This site on the large ribosomal subunit protein eL27 asks an antibody to handle two kinds of surface at once. A greasy patch of leucine, alanine and methionine lies beside a more polar stretch of asparagines, histidine, tyrosine and exposed backbone. Covering the first is largely a matter of shape, while burying the second means making up for hydrogen bonds lost to water.

The target sequence is: MGKFMKPGKVVLVLAGRYAGRKGVIVKNIDDGTSDRPYSHALVAGIDRYPRKVTARMGKKKVAKRSKIKSFVKVYNYNHLMPTRYSVDIPLDKTVVNKDVFRDPALKRKARREAKVKFEERYKTGKNKWFFQKLRL

The starting antibody Fv is: VH: QVQLVQSGAEVKKPGSSVKVSCKASGGTFLISFIHWVRQAPGQGLEWIGRIIPFFDITNYNQKFKGRATITADKSTSTAYMELSSLRSEDTAVYYCARLDTDGFSIFAYWGQGTLVTVSS VL: QIQLTQSPSSLSASVGDRVTITCSASSSVNSVYWYQQKPGKAPKAWIYYTKNLASGVPSRFSGSGSGTDYTLTISSLQPEDFATYYCQQNKSAPWTFGGGTKVEIK

This is the structural model for those sequences.
């Protein structure tokens, strides 16, 4: 389990509010911490997935359909399933880190950073599987 | 709520196989692991393995590898555990179980248990 | 695989007694989980992450420990606490349980 939980790995969330959503490992903590005495990871993921876009759409419509709602949350490894996919989306670790949960304003900034970087990547057409909603 | 209902007790001869069912209701069957745990009479609990039904991905305790087969039927929300080449030491109550939905990683939901008796 | 050794395997105590059950792991775990089981019934979730009480568990129960050594304590034993208690680890597959401690009230 832990050998697959590395930064950039795409995971499925198995419990909580975001069950069924995909995310990416930002930071893994295999041996736990004093406040979280279990293996856990910081995950940035997709709450609301972008809509399909085509080459014939105008720029305004593409921008509207490319919007993503993101989340940032810490998960126990037992509530994550690693996938075969990885992404190299460059999230600013000074903004997206575990310390953001102490302050709602920092948490909002972290979600915003993830949102911006996910939307930029989606518009390139790369990592298509990550941006597709699972049919459950 | 999450409920797990298992099939009834079985009496088996050595060398045969048994297949225990676990019907789940409530919660998210497809993306939740269903675990199997057994308890021999007067003994502790022993983890057999698990399945996540949507992906048909299983993990087994190596002690049971080659004898245990865990499957799921998505249309009926039912998981199965089959144990082959039964021996008298396989006599036990077999449970299916799920972790809590709040992320605490504790087995919060258990089936009622299925007694499997292996005797000649 | 990580083995969990519980001690004692059984005990008898009077109502009101303080009872302590130990769980020792063969290698370091991050935390342990405790279950209560009464005869003929499935185990019940009791304590998670070493010290946190599951819903409905009376405050006379507590848990502590770290590394390889963990305890479950009942501060004032009550008649309804007659049961077998199991510790569990889920750091490393296969997931393992302690052998159990049967608590009997005299």
């Amino acid at each position: 389990m832990g050998k697959f939980m590395k930064p950039g790995k795409v995971v499925l969330v198995l419990a909580g509010r975001y069950a069924g959503r995909k995310g990416v490992i930002v930071k893994n903590i295999d041996d736990g911490t004093s406040d979280r005495p279990y293996s856990h990871a910081l995950v940035a993921g997709i709450d609301r997935y972008p809509r399909k876009v085509t080459a014939r759409m105008g720029k305004k419509k593409v921008a509207k359909r490319s919007k993503i709602k993101s989340f940032v949350k810490v998960y126990n490894y037992n509530h994550l399933m690693p996938t075969r996919y990885s992404v190299d989306i460059p999230l600013d670790k000074t903004v997206v880190n575990k310390d953001v949960f102490r302050d709602p304003a920092l948490k909002r900034k972290a979600r915003r950073e993830a949102k911006v970087k996910f939307e930029e990547r989606y518009k390139t057409g790369k990592n298509k599987w990550f941006f597709q909603k699972l049919r459950l | 709520q999450v409920q797990l209902v298992q099939s009834g007790a079985e009496v088996k001869k050595p060398g045969s196989s048994v297949k225990v069912s676990c019907k789940a209701s409530g919660g998210t069957f497809l993306i939740s692991f269903i675990h199997w745990v057994r308890q021999a009479p007067g003994q502790g609990l022993e983890w057999i393995g698990r399945i996540i039904p949507f992906f048909d991905i299983t993990n087994y305790n190596q002690k049971f590898k080659g004898r245990a087969t865990i499957t799921a039927d998505k249309s009926t929300s039912t998981a199965y555990m089959e144990l082959s080449s039964l021996r008298s030491e396989d006599t036990a109550v077999y449970y299916c179980a799920r972790l809590d939905t709040d992320g605490f990683s504790i087995f919060a939901y258990w089936g009622q248990g299925t007694l499997v008796t292996v005797s000649s | 695989q990580i083995q969990l050794t519980q001690s004692p395997s059984s005990l008898s105590a009077s109502v009101g007694d303080r009872v302590t059950i130990t769980c020792s792991a063969s290698s370091s775990v991050n935390s342990v989980y405790w279950y209560q089981q009464k005869p003929g019934k499935a185990p019940k979730a009791w304590i998670y992450y070493t010290k946190n009480l599951a819903s409905g568990v009376p405050s006379r129960f507590s848990g502590s420990g770290s590394g390889t050594d963990y305890t479950l304590t009942i501060s004032s034993l009550q008649p309804e606490d007659f049961a077998t208690y199991y510790c569990q680890q889920n750091k490393s597959a296969p997931w393992t349980f302690g052998g159990g401690t049967k608590v009997e009230i005299k």

HC and LC mark the binder's heavy and light chains, each numbered sequentially rather than by an antibody scheme. Every structure and outcome here is computed, with no experiment to confirm it.

The first design carries LC Tyr49→Trp in CDR-L2, where the tyrosine lies against target Tyr38 and hydrogen-bonds to target Asn76. Per the model, this probably impairs recognition severely, and the starting sequence remains the working design. No reliable binding geometry emerges. Tryptophan is aromatic too, but it is larger and lacks the hydroxyl, so it may be unable to serve both partners.

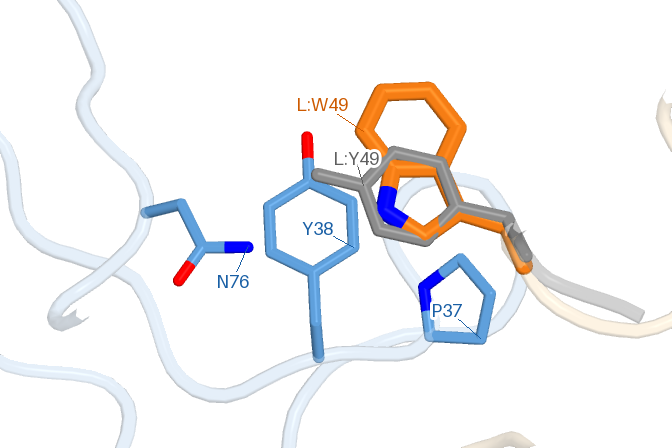
LC Tyr49→Trp, with the old side chain in gray, the new one in orange, and target Pro37, Tyr38 and Asn76 in blue. Only one of the repeated predictions is pictured each time, with dashes for its possible hydrogen bonds; the discussion ignores those that don't recur across predictions.

Next comes HC Phe33→Glu/HC Arg50→Lys/LC Asn90→Leu. The phenylalanine rests on target Leu14, while the arginine grazes target Met1 and the asparagine grazes target Asn78. Following these replacements, the Fv is predicted to bind far more weakly, and none is kept. The complex is too uncertain to apportion blame, although a carboxylate against a leucine is a plausible liability.

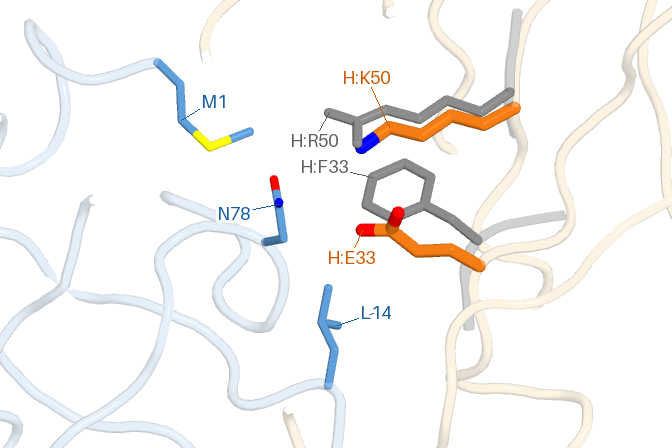
HC Phe33→Glu/HC Arg50→Lys beside target Met1, Leu14 and Asn78.

LC Asn90→Ile changes only that CDR-L3 asparagine at the edge of target Asn78. Its predicted affinity trails the working design's by a wide margin, so the asparagine stays. There are no trustworthy new contacts to inspect, but a branched hydrocarbon probably suits this polar neighbourhood poorly. The earlier leucine may have shared the problem.

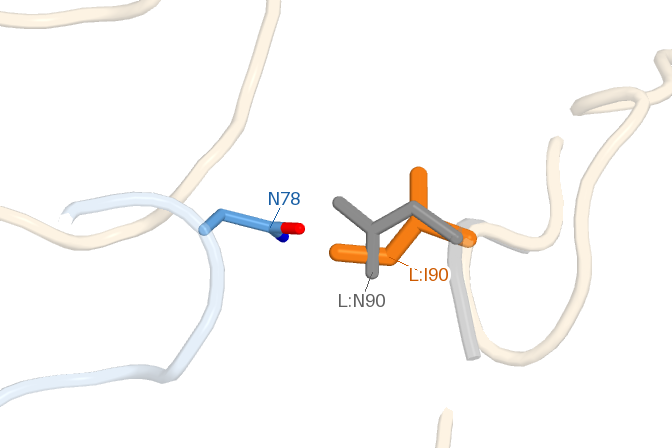
LC Asn90→Ile with target Asn78.

In CDR-H2, HC Phe54→Leu replaces a ring that sits against the target's last residue, Leu136. This is predicted to be beneficial for binding, and the variant becomes the working design. The leucine only brushes target Leu12, Leu134 and Leu136. Elsewhere, however, HC Phe33 now reaches target Met81, and LC Asn90 gains a backbone hydrogen bond with target Asn78. The smaller side chain may let the rest of the interface settle more closely.

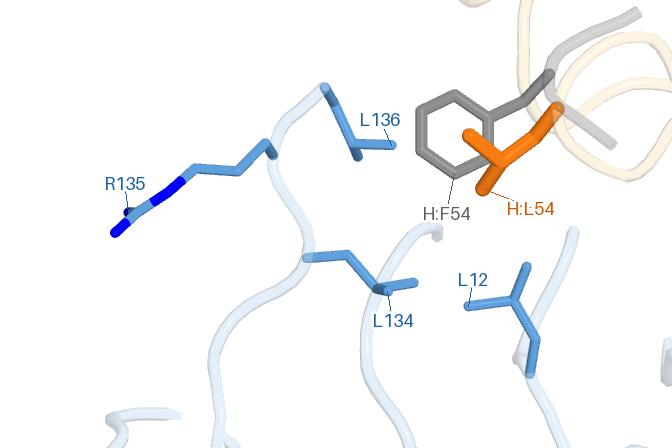
HC Phe54→Leu among target Leu12, Leu134, Arg135 and Leu136.

The following design is HC Phe104→Leu/LC Tyr33→Ile/LC Tyr49→Asp. The first two rings lightly touch target His79 and Asn76, respectively, and the third engages target Tyr38 and Asn76. The thing to know about this set is that it greatly weakens the modelled interaction, so it is dropped. The Fv cannot be placed with confidence. Losing the LC Tyr49 contacts could be enough, but three aromatic rings disappear together and any of them may matter.

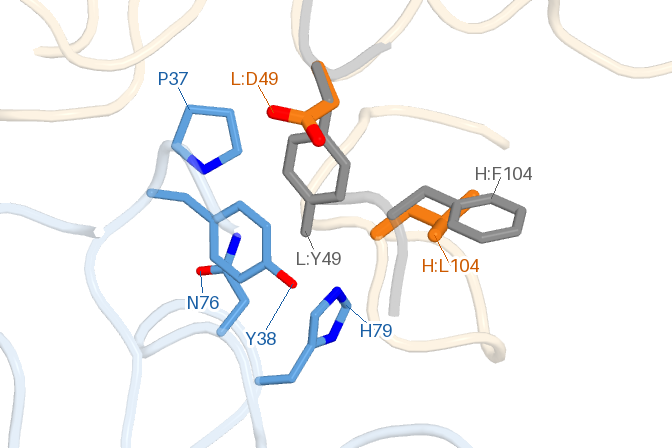
LC Tyr49→Asp/HC Phe104→Leu laid onto the earlier design's pose, with target Pro37, Tyr38, Asn76 and His79.

HC Thr28→Ile/LC Asn30→Ser/LC Ser31→Tyr alters the first CDR of each chain. The threonine has no lasting contact, the asparagine leans on target Pro37 and Tyr38, and the serine hydrogen-bonds to the backbone of that proline. The computed verdict is a probable impairment, and a large one, leaving the working design unchanged. No dependable structure results. One suspect is the tyrosine, whose hydroxyl sits much farther from the main chain than serine's.

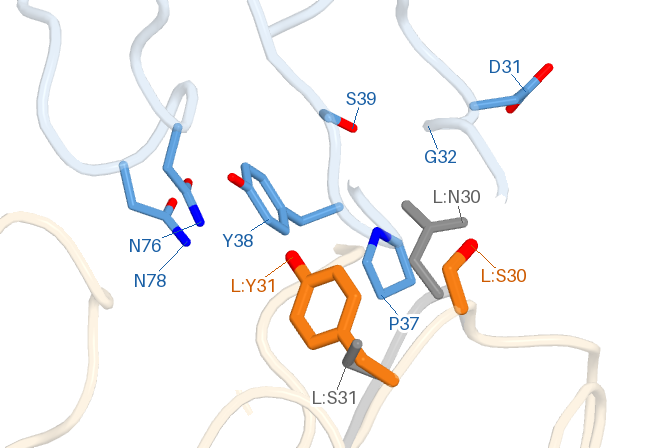
LC Asn30→Ser/LC Ser31→Tyr overlaid on the earlier pose, near target Asp31, Pro37, Tyr38 and Asn76.

LC Ser31→Phe changes that serine alone, removing the hydroxyl that bonds to target Pro37. According to the model, recognition probably suffers badly, and the serine is retained. The binding arrangement is again unresolved, but a bulky ring here is evidently sufficient for a poor prediction. The likely need is for a short hydrogen-bond donor close to the target backbone.

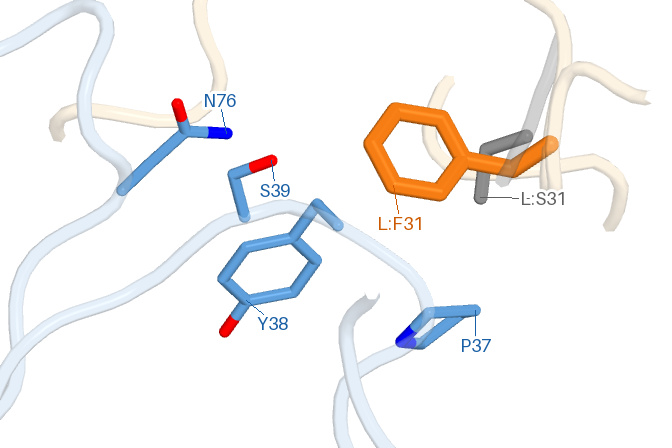
LC Ser31→Phe laid onto the earlier pose, with target Pro37, Tyr38, Ser39 and Asn76.

HC Arg50→Met takes the charge from a residue that only skims target Met1. After this replacement, the Fv is expected to bind much more weakly, so the arginine remains. The variant has no convincing placement, and so slight a contact does not explain the loss. Perhaps the arginine supports the binder's own loops.

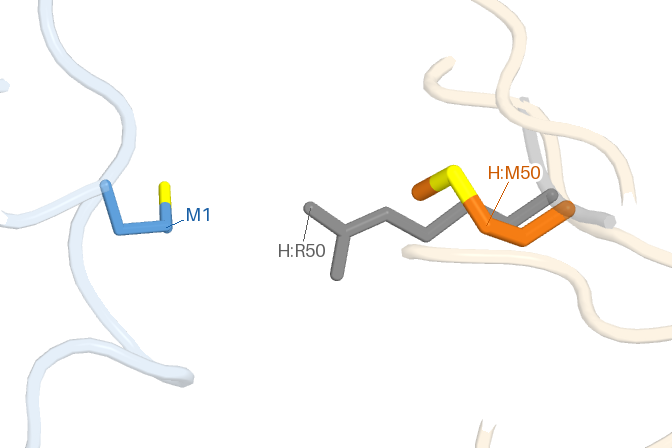
HC Arg50→Met next to target Met1.

In CDR-H3, HC Ser105→Ile replaces a residue that hydrogen-bonds to target Asn78 and makes a backbone hydrogen bond with target His79. The computed affinity falls far short of the working design's, and the replacement is set aside. Its contacts cannot be read reliably. Isoleucine presumably costs a hydrogen bond while pushing bulk into a close polar contact.

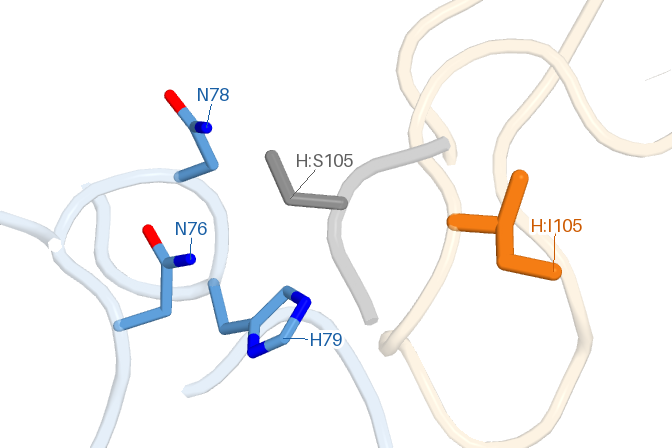
HC Ser105→Ile with target Asn76, Asn78 and His79.

LC Asn30→Gly removes the side chain lying against target Pro37 and Tyr38. Applied to this binder, it is predicted to help binding, and it joins HC Leu54 in the working design. Glycine scarcely meets target Pro37, but its neighbour LC Ser31 gains a backbone-to-backbone hydrogen bond with that proline. HC Ile52, meanwhile, loses contact with target Leu14. Glycine's small size and conformational freedom probably allow the two main chains to approach each other.

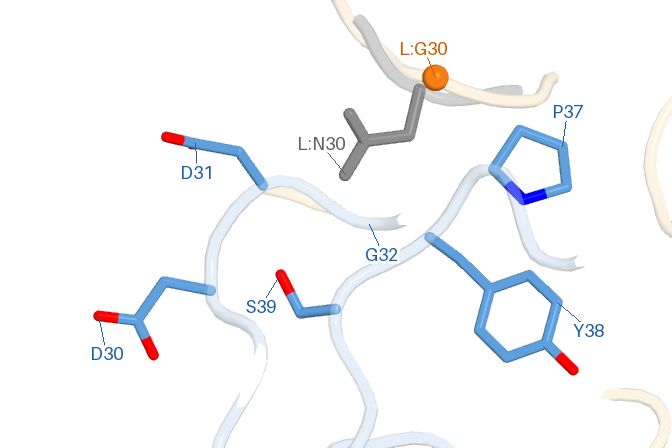
LC Asn30→Gly near target Asp31, Gly32, Pro37 and Tyr38.

HC Ser105→Asn puts an amide in place of the serine bonded to target Asn78 and His79. What matters here is that the predicted interaction weakens sharply, so serine is kept. The asparagine rests against target Asn78 without either hydrogen bond, and the Fv shifts. HC Leu99 leaves target Asn78 and His79, and LC Ser31 loses its new main-chain bond. Taken with the isoleucine result, this suggests that polarity is not enough and the residue must also be small.

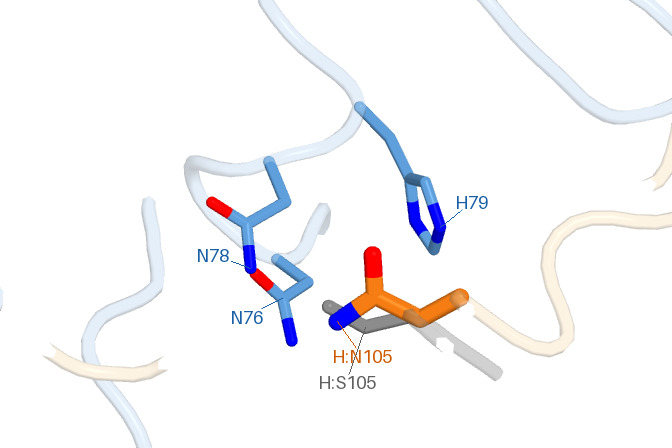
HC Ser105→Asn beside target Asn76, Asn78 and His79.

LC Gly30→Phe adds a ring where glycine just reaches target Pro37. The prediction is a probable heavy loss, and glycine stays. Phenylalanine makes contact with target Asp31, Pro37 and Tyr38, yet the main-chain bond of LC Ser31 disappears. HC Ser105 trades its hydrogen bond to target Asn78 for bonds to target Asn76 and His79, and HC Leu99 also comes off target Asn78. The added packing seems to be bought by disturbing a better arrangement nearby.

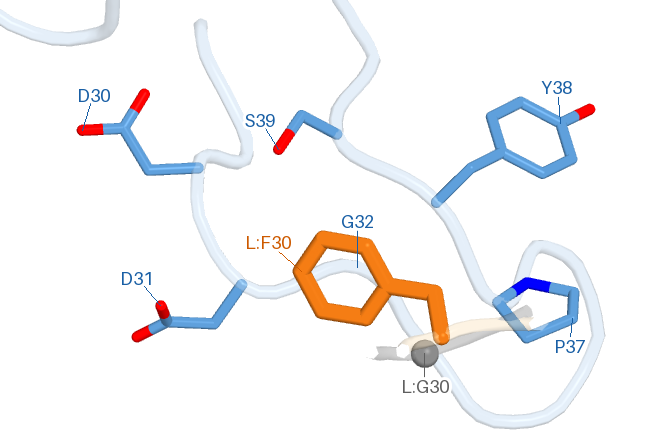
LC Gly30→Phe with target Asp31, Gly32, Pro37 and Tyr38.

Next door, LC Ser31→Glu replaces the serine that now holds the backbone of target Pro37 through both its main chain and its hydroxyl. In the model, this probably does serious harm to recognition, and it is not carried forward. No credible complex is obtained. A carboxylate cannot donate a hydrogen bond to a backbone carbonyl, and glutamate, like the aromatic residues tried here, is probably too long.

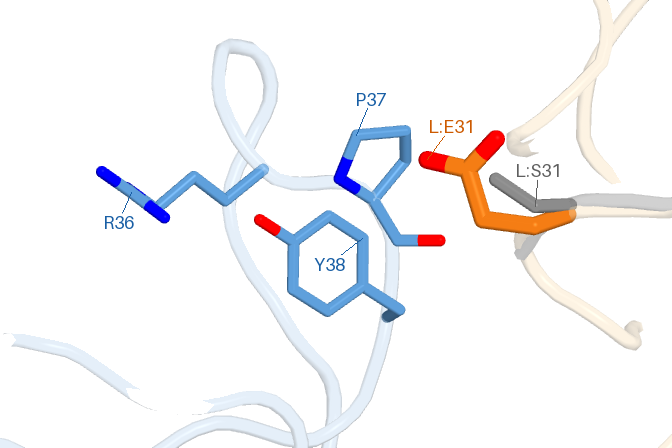
LC Ser31→Glu superimposed on the earlier pose, with target Arg36, Pro37 and Tyr38.

LC Tyr49→Gln returns to the tyrosine spanning target Tyr38 and Asn76. With glutamine in place, modelled binding is far weaker, so the working design keeps its tyrosine. Glutamine still lies against target Tyr38, but the hydrogen bond to target Asn76 is gone. Together with the tryptophan and aspartate designs, this points to a need for both tyrosine's flat ring and the particular reach of its hydroxyl.

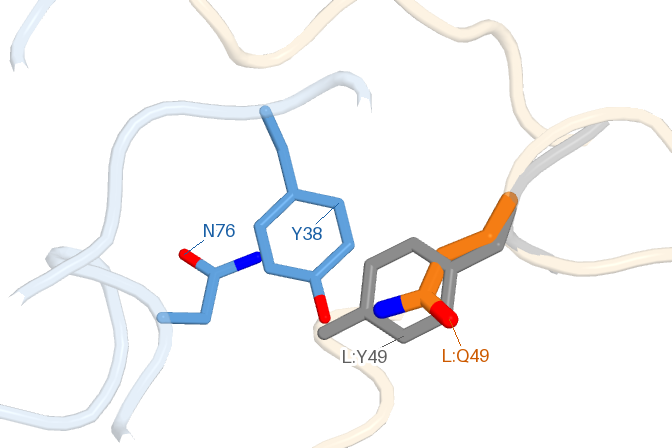
LC Tyr49→Gln beside target Tyr38 and Asn76.

HC Thr28→Ile/HC Ile52→Leu/HC Ile57→Ser changes a threonine with no stable partner and two isoleucines that both touch target Met81. The predicted affinity exceeds that of the working design, and all three replacements are adopted. HC Ile28 grazes target Leu136, HC Leu52 maintains the contact with target Met81, and HC Ser57 nearly gives it up. HC Leu54 now sits firmly against target Leu136. A better fit around the target's terminus is a reasonable inference, though no single replacement can take the credit.

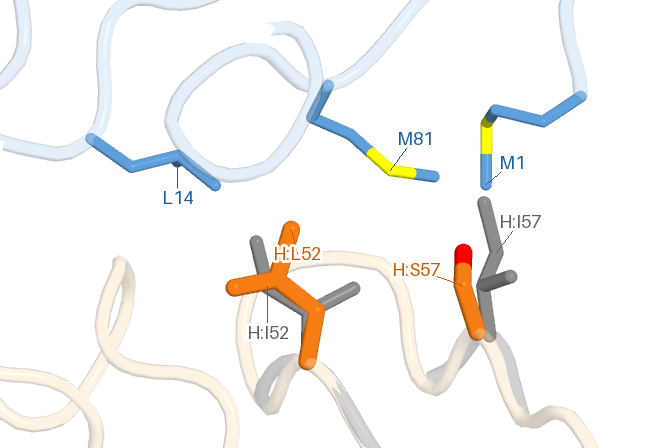
HC Ile52→Leu/HC Ile57→Ser with target Met1, Leu14 and Met81.

HC Ile31→Gly removes a CDR-H1 side chain nestled among target Leu12, Ala19 and Leu136. It is predicted to be strongly detrimental to binding, and the isoleucine is retained. The variant yields no well-defined complex. Glycine likely leaves a gap over the hydrophobic patch and may loosen the loop as well.

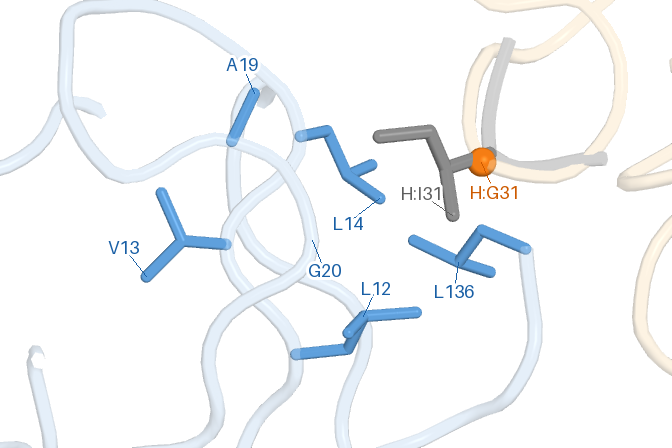
HC Ile31→Gly laid onto the earlier pose, among target Leu12, Leu14, Ala19 and Leu136.

The best design overall therefore carries HC Thr28→Ile/HC Ile52→Leu/HC Phe54→Leu/HC Ile57→Ser/LC Asn30→Gly. It is predicted to bind far better than the start, and its interface is modelled with confidence.

Its sequence is: VH: QVQLVQSGAEVKKPGSSVKVSCKASGGIFLISFIHWVRQAPGQGLEWIGRILPLFDSTNYNQKFKGRATITADKSTSTAYMELSSLRSEDTAVYYCARLDTDGFSIFAYWGQGTLVTVSS VL: QIQLTQSPSSLSASVGDRVTITCSASSSVGSVYWYQQKPGKAPKAWIYYTKNLASGVPSRFSGSGSGTDYTLTISSLQPEDFATYYCQQNKSAPWTFGGGTKVEIK

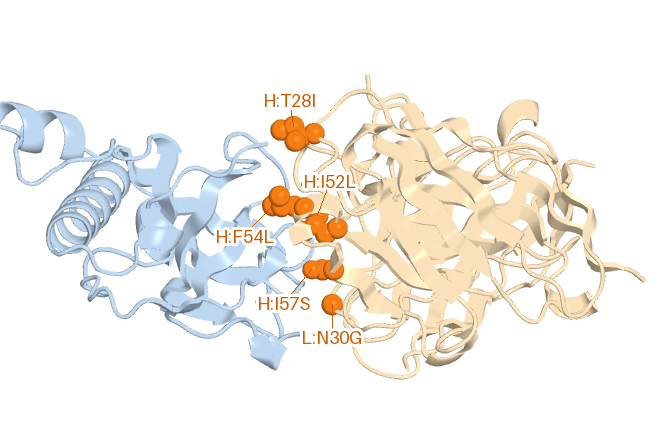
The whole final complex, with the target in pale blue, the binder in pale orange, and side chains that differ from the start as orange spheres.

On the greasy side of this target, the predictions favor a well-fitted hydrophobic cover. HC Ile31 lies over target Leu12, Ala19 and Leu136, while HC Phe33, HC Leu52 and HC Phe55 gather around target Met81, the two rings also reaching target Leu14 and Leu12, respectively. HC Leu30 and HC Leu54 meet target Leu136, with leucine preferred to phenylalanine at HC position 54.

On the polar side, they favor hydrogen-bonding groups of the right length: LC Ser31 at the backbone of target Pro37, LC Tyr49 across target Tyr38 and Asn76, and HC Ser105 and LC Asn90 at target Asn78, with HC Leu99 and LC Trp95 packed alongside. Glycine is preferred at LC position 30, and HC Arg50 is worth keeping despite its slight contact. The predictions argue against stripping away HC Ile31, substituting LC Tyr49, making LC Asn90 hydrophobic, or adding bulk at LC Gly30, LC Ser31 or HC Ser105, even where the larger residue touches more of the target.